Our target is an archaeal protein with an Alba-like domain, named after a family of DNA- and RNA-binding proteins.

Here is its sequence: MAEKKGNEKKENTKKKNKTSRPKRRFRINKKIEGKTGTIFIGHEDPFLYFPDMMSYFSRDEIEKVHLKARGKSISNAVNVAEQFKNRFSKEVKVEVKNVDIGTEEVPRKDRKGKIKMSFIDIMMTKLQDSESN

And here is the nanobody we start from: QVKLQESGGGLVQPGESLTLSCAVSVRLSDFYLLGWYRQAPGKQREMVASIDSGGNIDYLDSVKGRFTVSRDNTKNTVKLQMNSLKPEDTAIYYCNAWDLNPDNIRQYWGQGTQVTVSS

Predicted structure:
Amino acid sequence: MAEKKGNEKKENTKKKNKTSRPKRRFRINKKIEGKTGTIFIGHEDPFLYFPDMMSYFSRDEIEKVHLKARGKSISNAVNVAEQFKNRFSKEVKVEVKNVDIGTEEVPRKDRKGKIKMSFIDIMMTKLQDSESN
Amino acid sequence: QVKLQESGGGLVQPGESLTLSCAVSVRLSDFYLLGWYRQAPGKQREMVASIDSGGNIDYLDSVKGRFTVSRDNTKNTVKLQMNSLKPEDTAIYYCNAWDLNPDNIRQYWGQGTQVTVSS
């Protein structure tokens, strides 16, 4: 019995240049309501949230910044809050002022009804240095 | 050292146009996010426009349709085309850049350029 070997190699090793990299359609889910900024934390690396956090903390009208996450993203919200606070302490001094946890109902994906999900809400504020020079 | 230098500010009448330019001392591709902020006297600084490395653009609602941000990677410049200027647009305009390489996460600011729209 003879076996045949097909020599079917992939033919797609041709395109390499600086434009071959897919464009990032990374869009942070965020909002401002009154004096409160809210950033919804997903699965992205923590540092990808830092520009929006700095933007909110750079605005004098913003008194509170909330980092909100659900389910598996809860750990990442903690990472984002703590890494920002520690990494940018020379630019802005912030603190975690409150942490709220709970359960909320969200619509099921692609089916009827709702599912309960755990959430975290990390509220951060700027530290005021009213005694400073 | 990364340096950002704004130019193109000035005094104009309502309805006129200005183009701001930001010269960047390193390649623009070194930055994840480039943009413009402004701060009026007695007011908070606010983001006006941003453009990321993938070409996604974000605008302050009050400038949508009037302002256009763009970049020229060959000349290492970021531009803000400001049309239909209003007295409310009077501010110091700052260029801003974010480096999000994991070993060098930081932001950079220019010194600002004044835009004054007479009433």

Numbering is sequential along each chain and follows no antibody scheme. The site centers on a helical, hydrophobic patch of the target: Phe47, Leu48, Phe50, Pro51, Met54 and Phe88. The binder covers it mainly with Trp98, Leu100, Pro102 and Ile105 of CDR3, helped by Tyr32 and Leu33 of CDR1. Every structure and every change in binding here is computed, and none is measured at the bench.

## Mutant 1: L33E

The likely effect of L33E is that predicted binding gets far weaker. Leu33, in CDR1, rests against the target's Pro51, and with glutamate there the binder can no longer be placed reliably. Trading a hydrophobic contact for a charge may be too costly in this particular sequence. We keep the starting sequence as the working design.

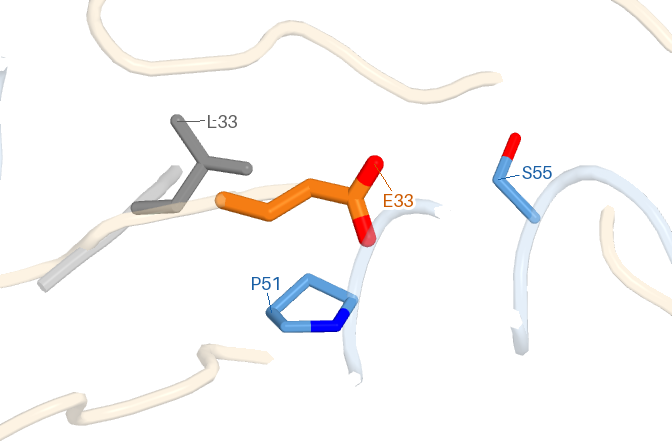
L33E near target Pro51 and Ser55, with the old side chain in gray, the new one in orange and target residues in blue. Throughout, dashed lines are the polar contacts of just the one model drawn; the discussion ignores those that don't recur across predictions.

## Mutant 2: D58Q

Incorporating D58Q is expected to reduce affinity. Asp58, in CDR2, forms a salt bridge with the target's Lys30, which neutral glutamine cannot do. That loss is a plausible cause, though the mutant's placement is too uncertain to inspect. Aspartate stays.

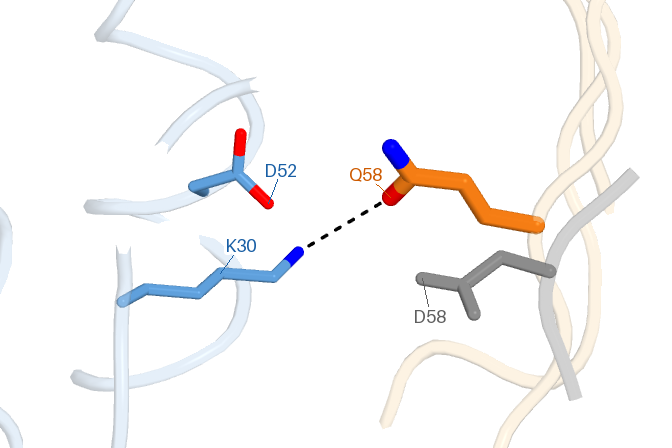
D58Q with target Lys30 and Asp52.

## Mutant 3: N101D

Here's what N101D does to this binder: it leaves predicted affinity about the same. Asn101, in CDR3, has no regular partner, whereas aspartate forms a salt bridge with the target's Arg21. The binder's Asp30 also gains a backbone hydrogen bond to that arginine, and its Tyr32 meets target Pro22. These extra contacts bring no clear benefit, so we leave the edit behind.

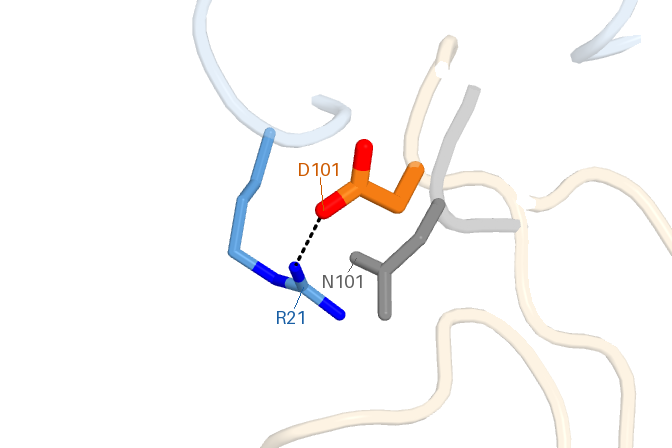
N101D with target Arg21.

## Mutant 4: F31N

The predicted effect of F31N is that binding gets neither clearly stronger nor weaker. Neither side chain at this CDR1 position keeps in touch with the target, which may explain the tolerance, although the binder shifts and its Tyr32 and Leu100 leave target Leu48. The working design is unchanged.

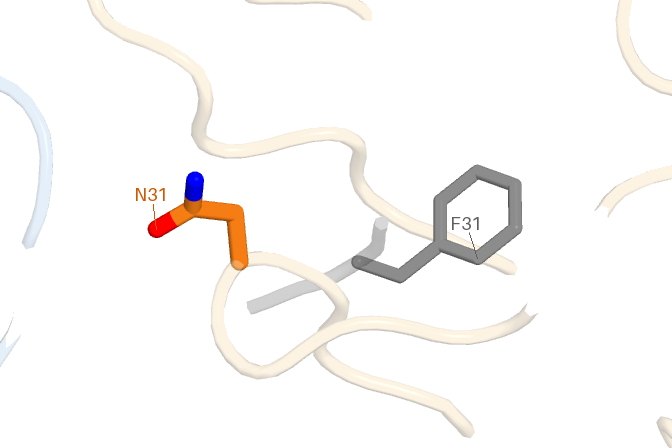
F31N, with the old binder laid onto the new pose and no target residue close enough to draw.

## Mutant 5: G54S

Incorporating G54S is not expected to alter affinity much. Gly54, in CDR2, only grazes the target's Lys23 and Arg24. Serine hydrogen-bonds to the backbone of that arginine, and the binder's Asp52 gains a salt bridge to its side chain. Polar contacts on a loop may do little more than replace those with water. We keep glycine.

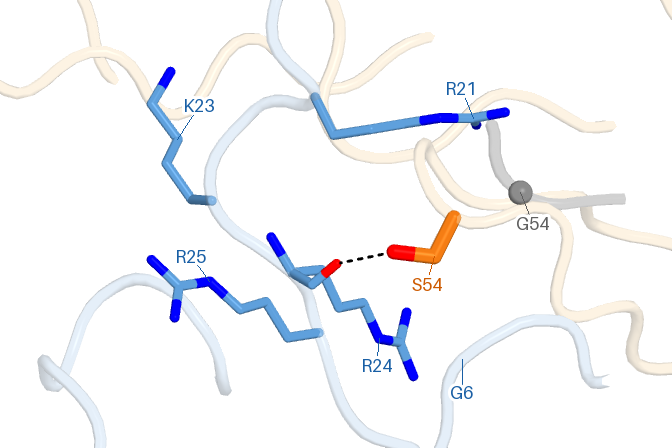
G54S with target Arg21, Lys23, Arg24 and Arg25.

## Mutant 6: Q107L

Here's what Q107L does: it raises predicted affinity. Gln107, in CDR3, just brushes the target's Met54, while leucine settles against target Glu91. Glutamate has a nonpolar stem beneath its charge, so leucine may be extending the hydrophobic contact at the edge of the patch. Q107L enters the working design.

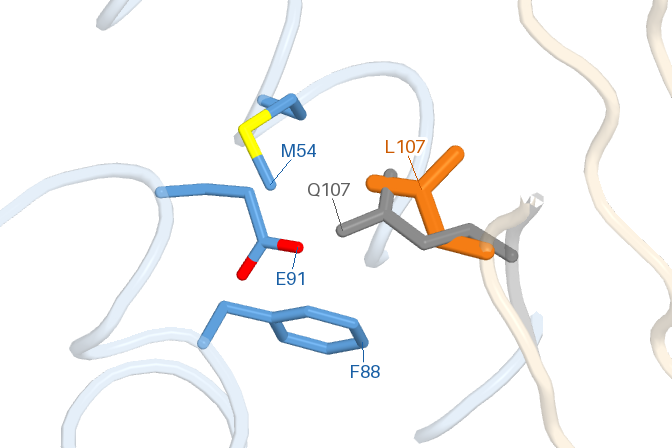
Q107L with target Met54, Phe88 and Glu91, the old binder laid onto the new pose.

## Mutant 7: G54I

The likely effect of G54I is that modelled binding stays about where it is. Gly54 now has no lasting contact, and isoleucine only skims the target's Arg25. The binder moves, bringing its Asp58 near the like-charged target Asp52 and lifting its Ile105 off target Arg87. The added bulk seems to find nothing to fill, and we pass on it.

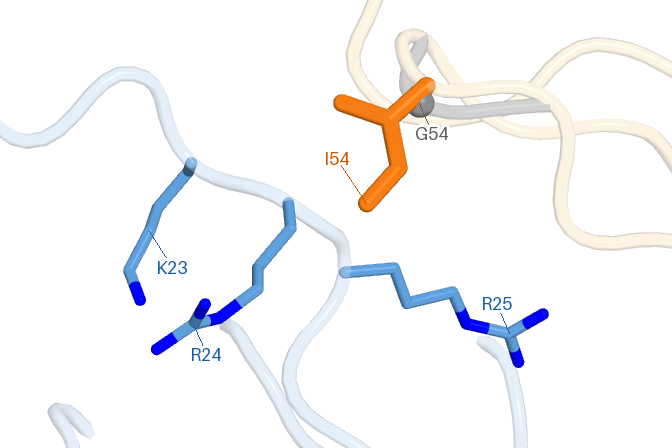
G54I with target Lys23, Arg24 and Arg25, the old binder laid onto the new pose.

## Mutant 8: L33E

Incorporating L33E into the present working design is predicted to boost affinity. Leu33 lies against the target's Arg25 and Pro51. Glutamate gives up those contacts, the binder shifts, and the new charge lands near target Asp52, which ought to repel it. So the contacts don't explain the gain.

Notice that only Leu107 separates this sequence from our first mutant, which fares so poorly. An edit's computed effect can depend on the rest of the binder. We carry L33E forward.

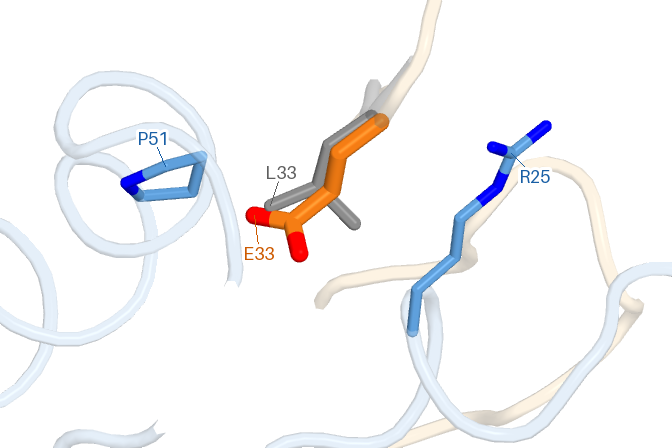
L33E with target Arg25 and Pro51.

## Mutant 9: D52L/Y59R

Here's what D52L/Y59R does to this binder: it sharply lowers predicted affinity. Both edits sit in CDR2. Position 52 has no consistent partner before or after, and arginine loses Tyr59's faint contact with the target's Arg59. The binder's framework residue Met47 also loses its backbone-to-backbone hydrogen bond with target Ser58. A more positive CDR2 may suit this arginine-rich surface badly, but we can't assign the loss to either edit. We drop both.

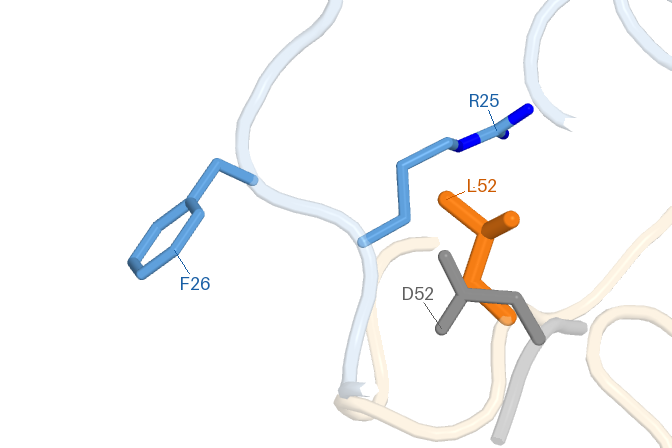
D52L with target Arg25 and Phe26.

## Mutant 10: G54P

The expected effect of G54P is that binding gets neither stronger nor weaker. Neither glycine nor proline holds a contact with the target, and this part of CDR2 apparently tolerates a stiffer backbone. The working design stands.

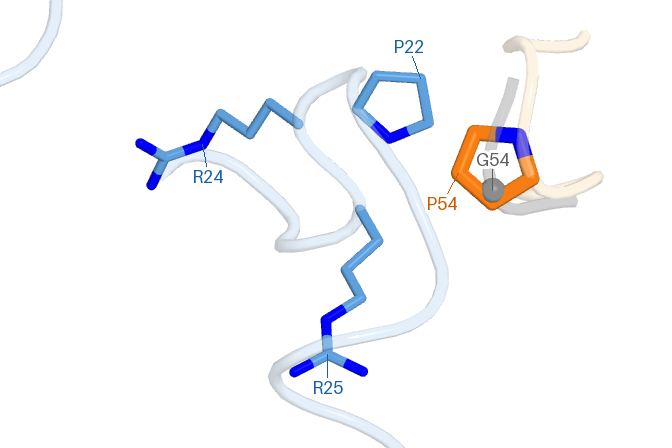
G54P with target Pro22, Arg24 and Arg25.

## Mutant 11: Y32F/I105F

Incorporating Y32F/I105F is predicted to reduce affinity. In CDR1, position 32 trades the target's Leu48 for Arg25 and Pro51. In CDR3, Ile105 sits against target Phe47 and Arg87, with a backbone hydrogen bond to the latter, while phenylalanine lies against target Asp45, Phe47 and Leu48. The binder shifts, and its Gln44 loses a hydrogen bond to target Lys126. The bulkier ring at 105 or the missing hydroxyl at 32 could be responsible, and neither edit is kept.

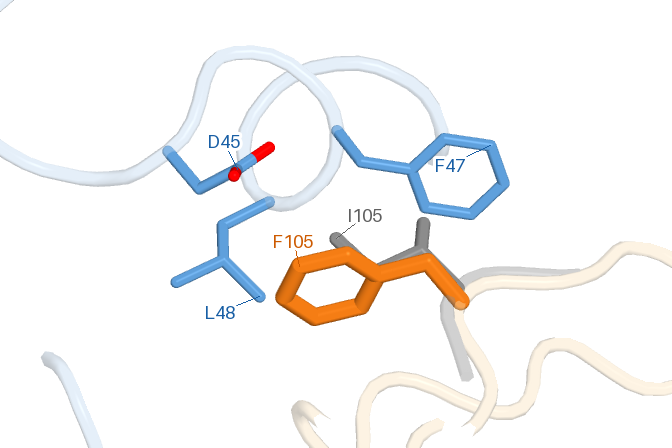
I105F with target Asp45, Phe47 and Leu48, the old binder laid onto the new pose.

## Mutant 12: W98F

Here's what W98F does: it lowers computed affinity. Trp98, in CDR3, nestles among the target's Phe50, Pro51, Met54 and Phe88. Phenylalanine reaches the same residues, but its smaller ring probably fills the space less completely, and the binder's Tyr32 comes away from target Leu48. We hold on to tryptophan.

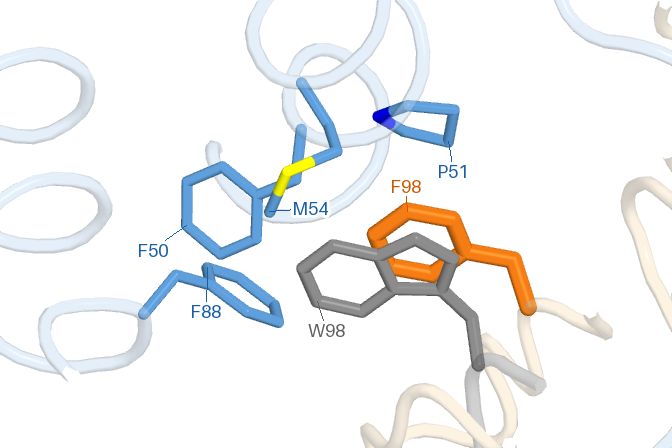
W98F with target Phe50, Pro51, Met54 and Phe88.

## Mutant 13: N56D

The likely effect of N56D is that predicted binding hardly changes. Asn56, in CDR2, hydrogen-bonds to the target's Arg27. You might expect aspartate to form a salt bridge there, but it finds no stable partner. Instead the binder shifts and its Ser53 hydrogen-bonds to the backbone of target Arg24, perhaps offsetting the loss. Asparagine stays.

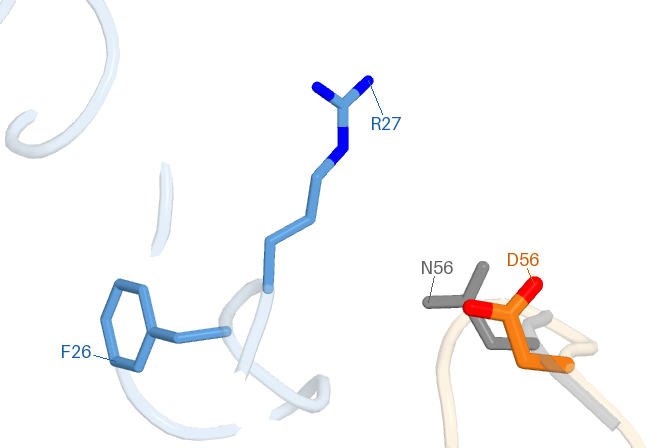
N56D with target Phe26 and Arg27.

## Mutant 14: D58R

Incorporating D58R is expected to reduce affinity. In the working design, Asp58 now pairs with the target's Arg59. Arginine makes its own salt bridge to target Asp52, but sits near the positive target Lys30. The binder moves, and its Met47 loses the backbone hydrogen bond to target Ser58. The new pairing seems not to cover those costs, so we discard the edit.

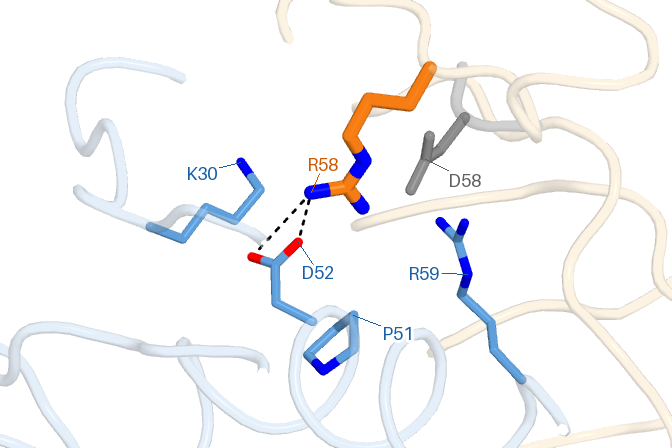
D58R with target Lys30, Pro51, Asp52 and Arg59.

## Mutant 15: F31L/G54D

Here's what F31L/G54D does to this binder: it raises predicted affinity. Position 31, in CDR1, has no persistent contact either way. In CDR2, Gly54 has no partner and aspartate only just reaches the target's Arg25. Attraction to that basic loop could help, as could a subtle change in CDR1, but such sparse contacts don't settle it and neither edit is tested alone. Both join the working design.

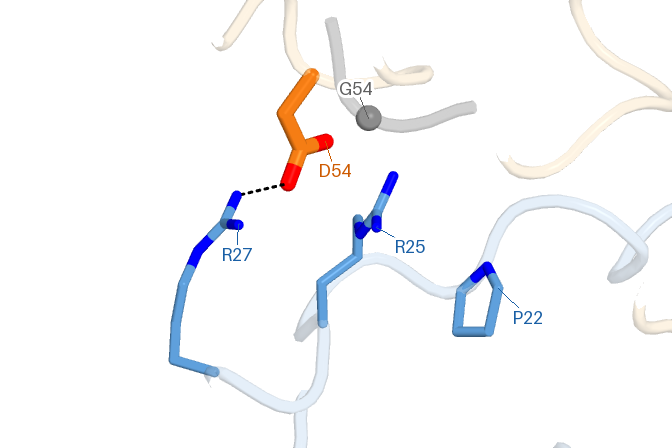
G54D with target Pro22, Arg25 and Arg27.

## Mutant 16: D58Y

The predicted effect of D58Y is that binding gets far weaker. Tyrosine leans on the target's Arg59 and hydrogen-bonds to target Glu61, but Asp58's salt bridge is gone and the binder shifts. Its Tyr32 leaves target Leu48, its Lys43 loses a salt bridge to target Asp60, and its Gln44 loses a hydrogen bond to the backbone of target Phe57. Like glutamine and arginine, tyrosine removes a negative charge that may help position the binder. We keep aspartate.

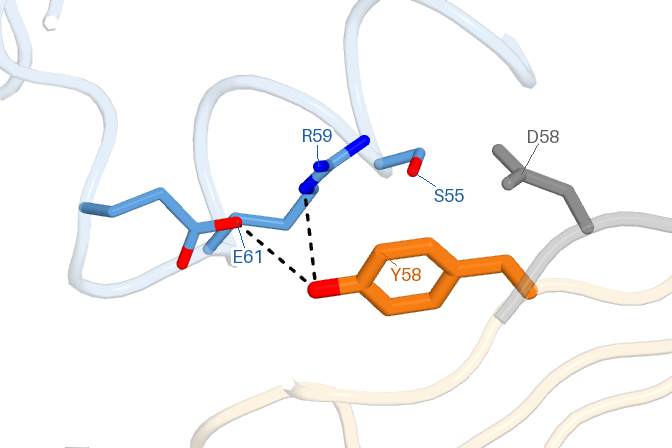
D58Y with target Ser55, Arg59 and Glu61.

## Mutant 17: D30S

Incorporating D30S is not predicted to alter affinity appreciably. Neither aspartate nor serine at this CDR1 position maintains a contact with the target, so the charge appears dispensable. We don't adopt the edit.

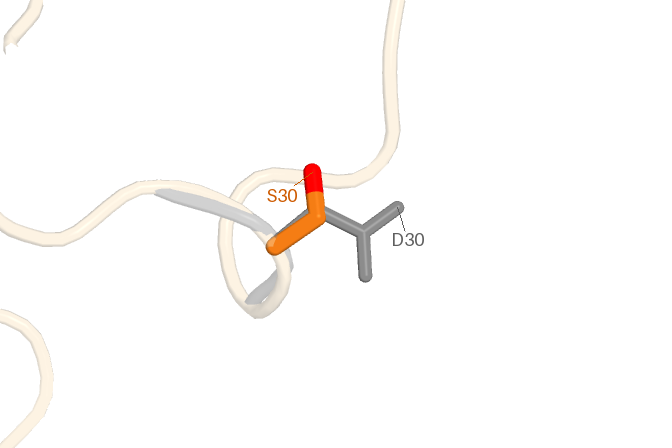
D30S, with the old binder laid onto the new pose and no target residue close enough to draw.

## What this target wants

The best design overall is F31L/L33E/G54D/Q107L. Its predicted binding is far better than that of the starting nanobody, and its interface is modelled with confidence.

Here is its sequence: QVKLQESGGGLVQPGESLTLSCAVSVRLSDLYELGWYRQAPGKQREMVASIDSDGNIDYLDSVKGRFTVSRDNTKNTVKLQMNSLKPEDTAIYYCNAWDLNPDNIRLYWGQGTQVTVSS

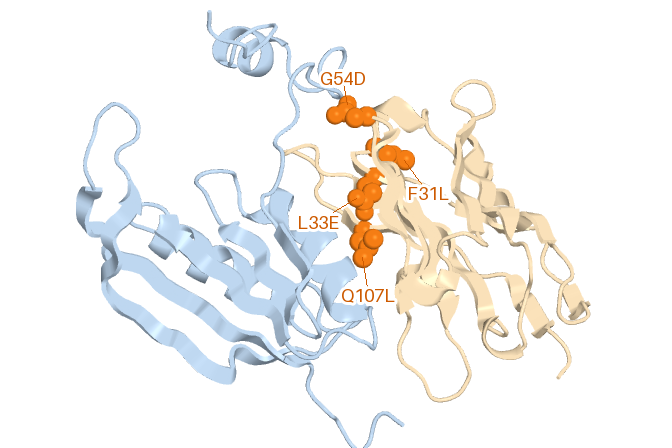
The whole final complex, with the target in pale blue, the binder in pale orange and the side chains of F31L/L33E/G54D/Q107L as orange spheres.

First, the predictions favor a hydrophobic CDR3 over the helical patch. That means a large aromatic, Trp98, against target Phe50, Pro51, Met54 and Phe88, and an aliphatic Leu107 against target Phe88 and Glu91. The binder's Leu100, Pro102 and Ile105 gather around target Phe47, and its Tyr32 spans target Arg25, Leu48 and Pro51.

Second, they favor an acidic CDR2 facing the target's arginines. Asp58, paired with target Arg59, outperforms every replacement tried, and the binder's Asp52 ends up paired with target Arg25. Positions 30, 31, 54, 56 and 101 look more forgiving. Glu33 is favored once Leu107 is present, for reasons that remain unclear.

Third, the favored pose uses the framework. The binder's Lys43 pairs with target Asp60, its Gln44 hydrogen-bonds to target Phe57 and Lys126, and its Met47 backbone bonds to target Ser58. None is edited directly, but their contacts break in several mutants with weaker predicted binding.

So the predictions argue against shrinking Trp98, removing the charge at 58, or introducing either D52L/Y59R or Y32F/I105F. They also give little reward for extra hydrogen bonds to the target's basic loop, so a new contact alone is no reason to keep an edit.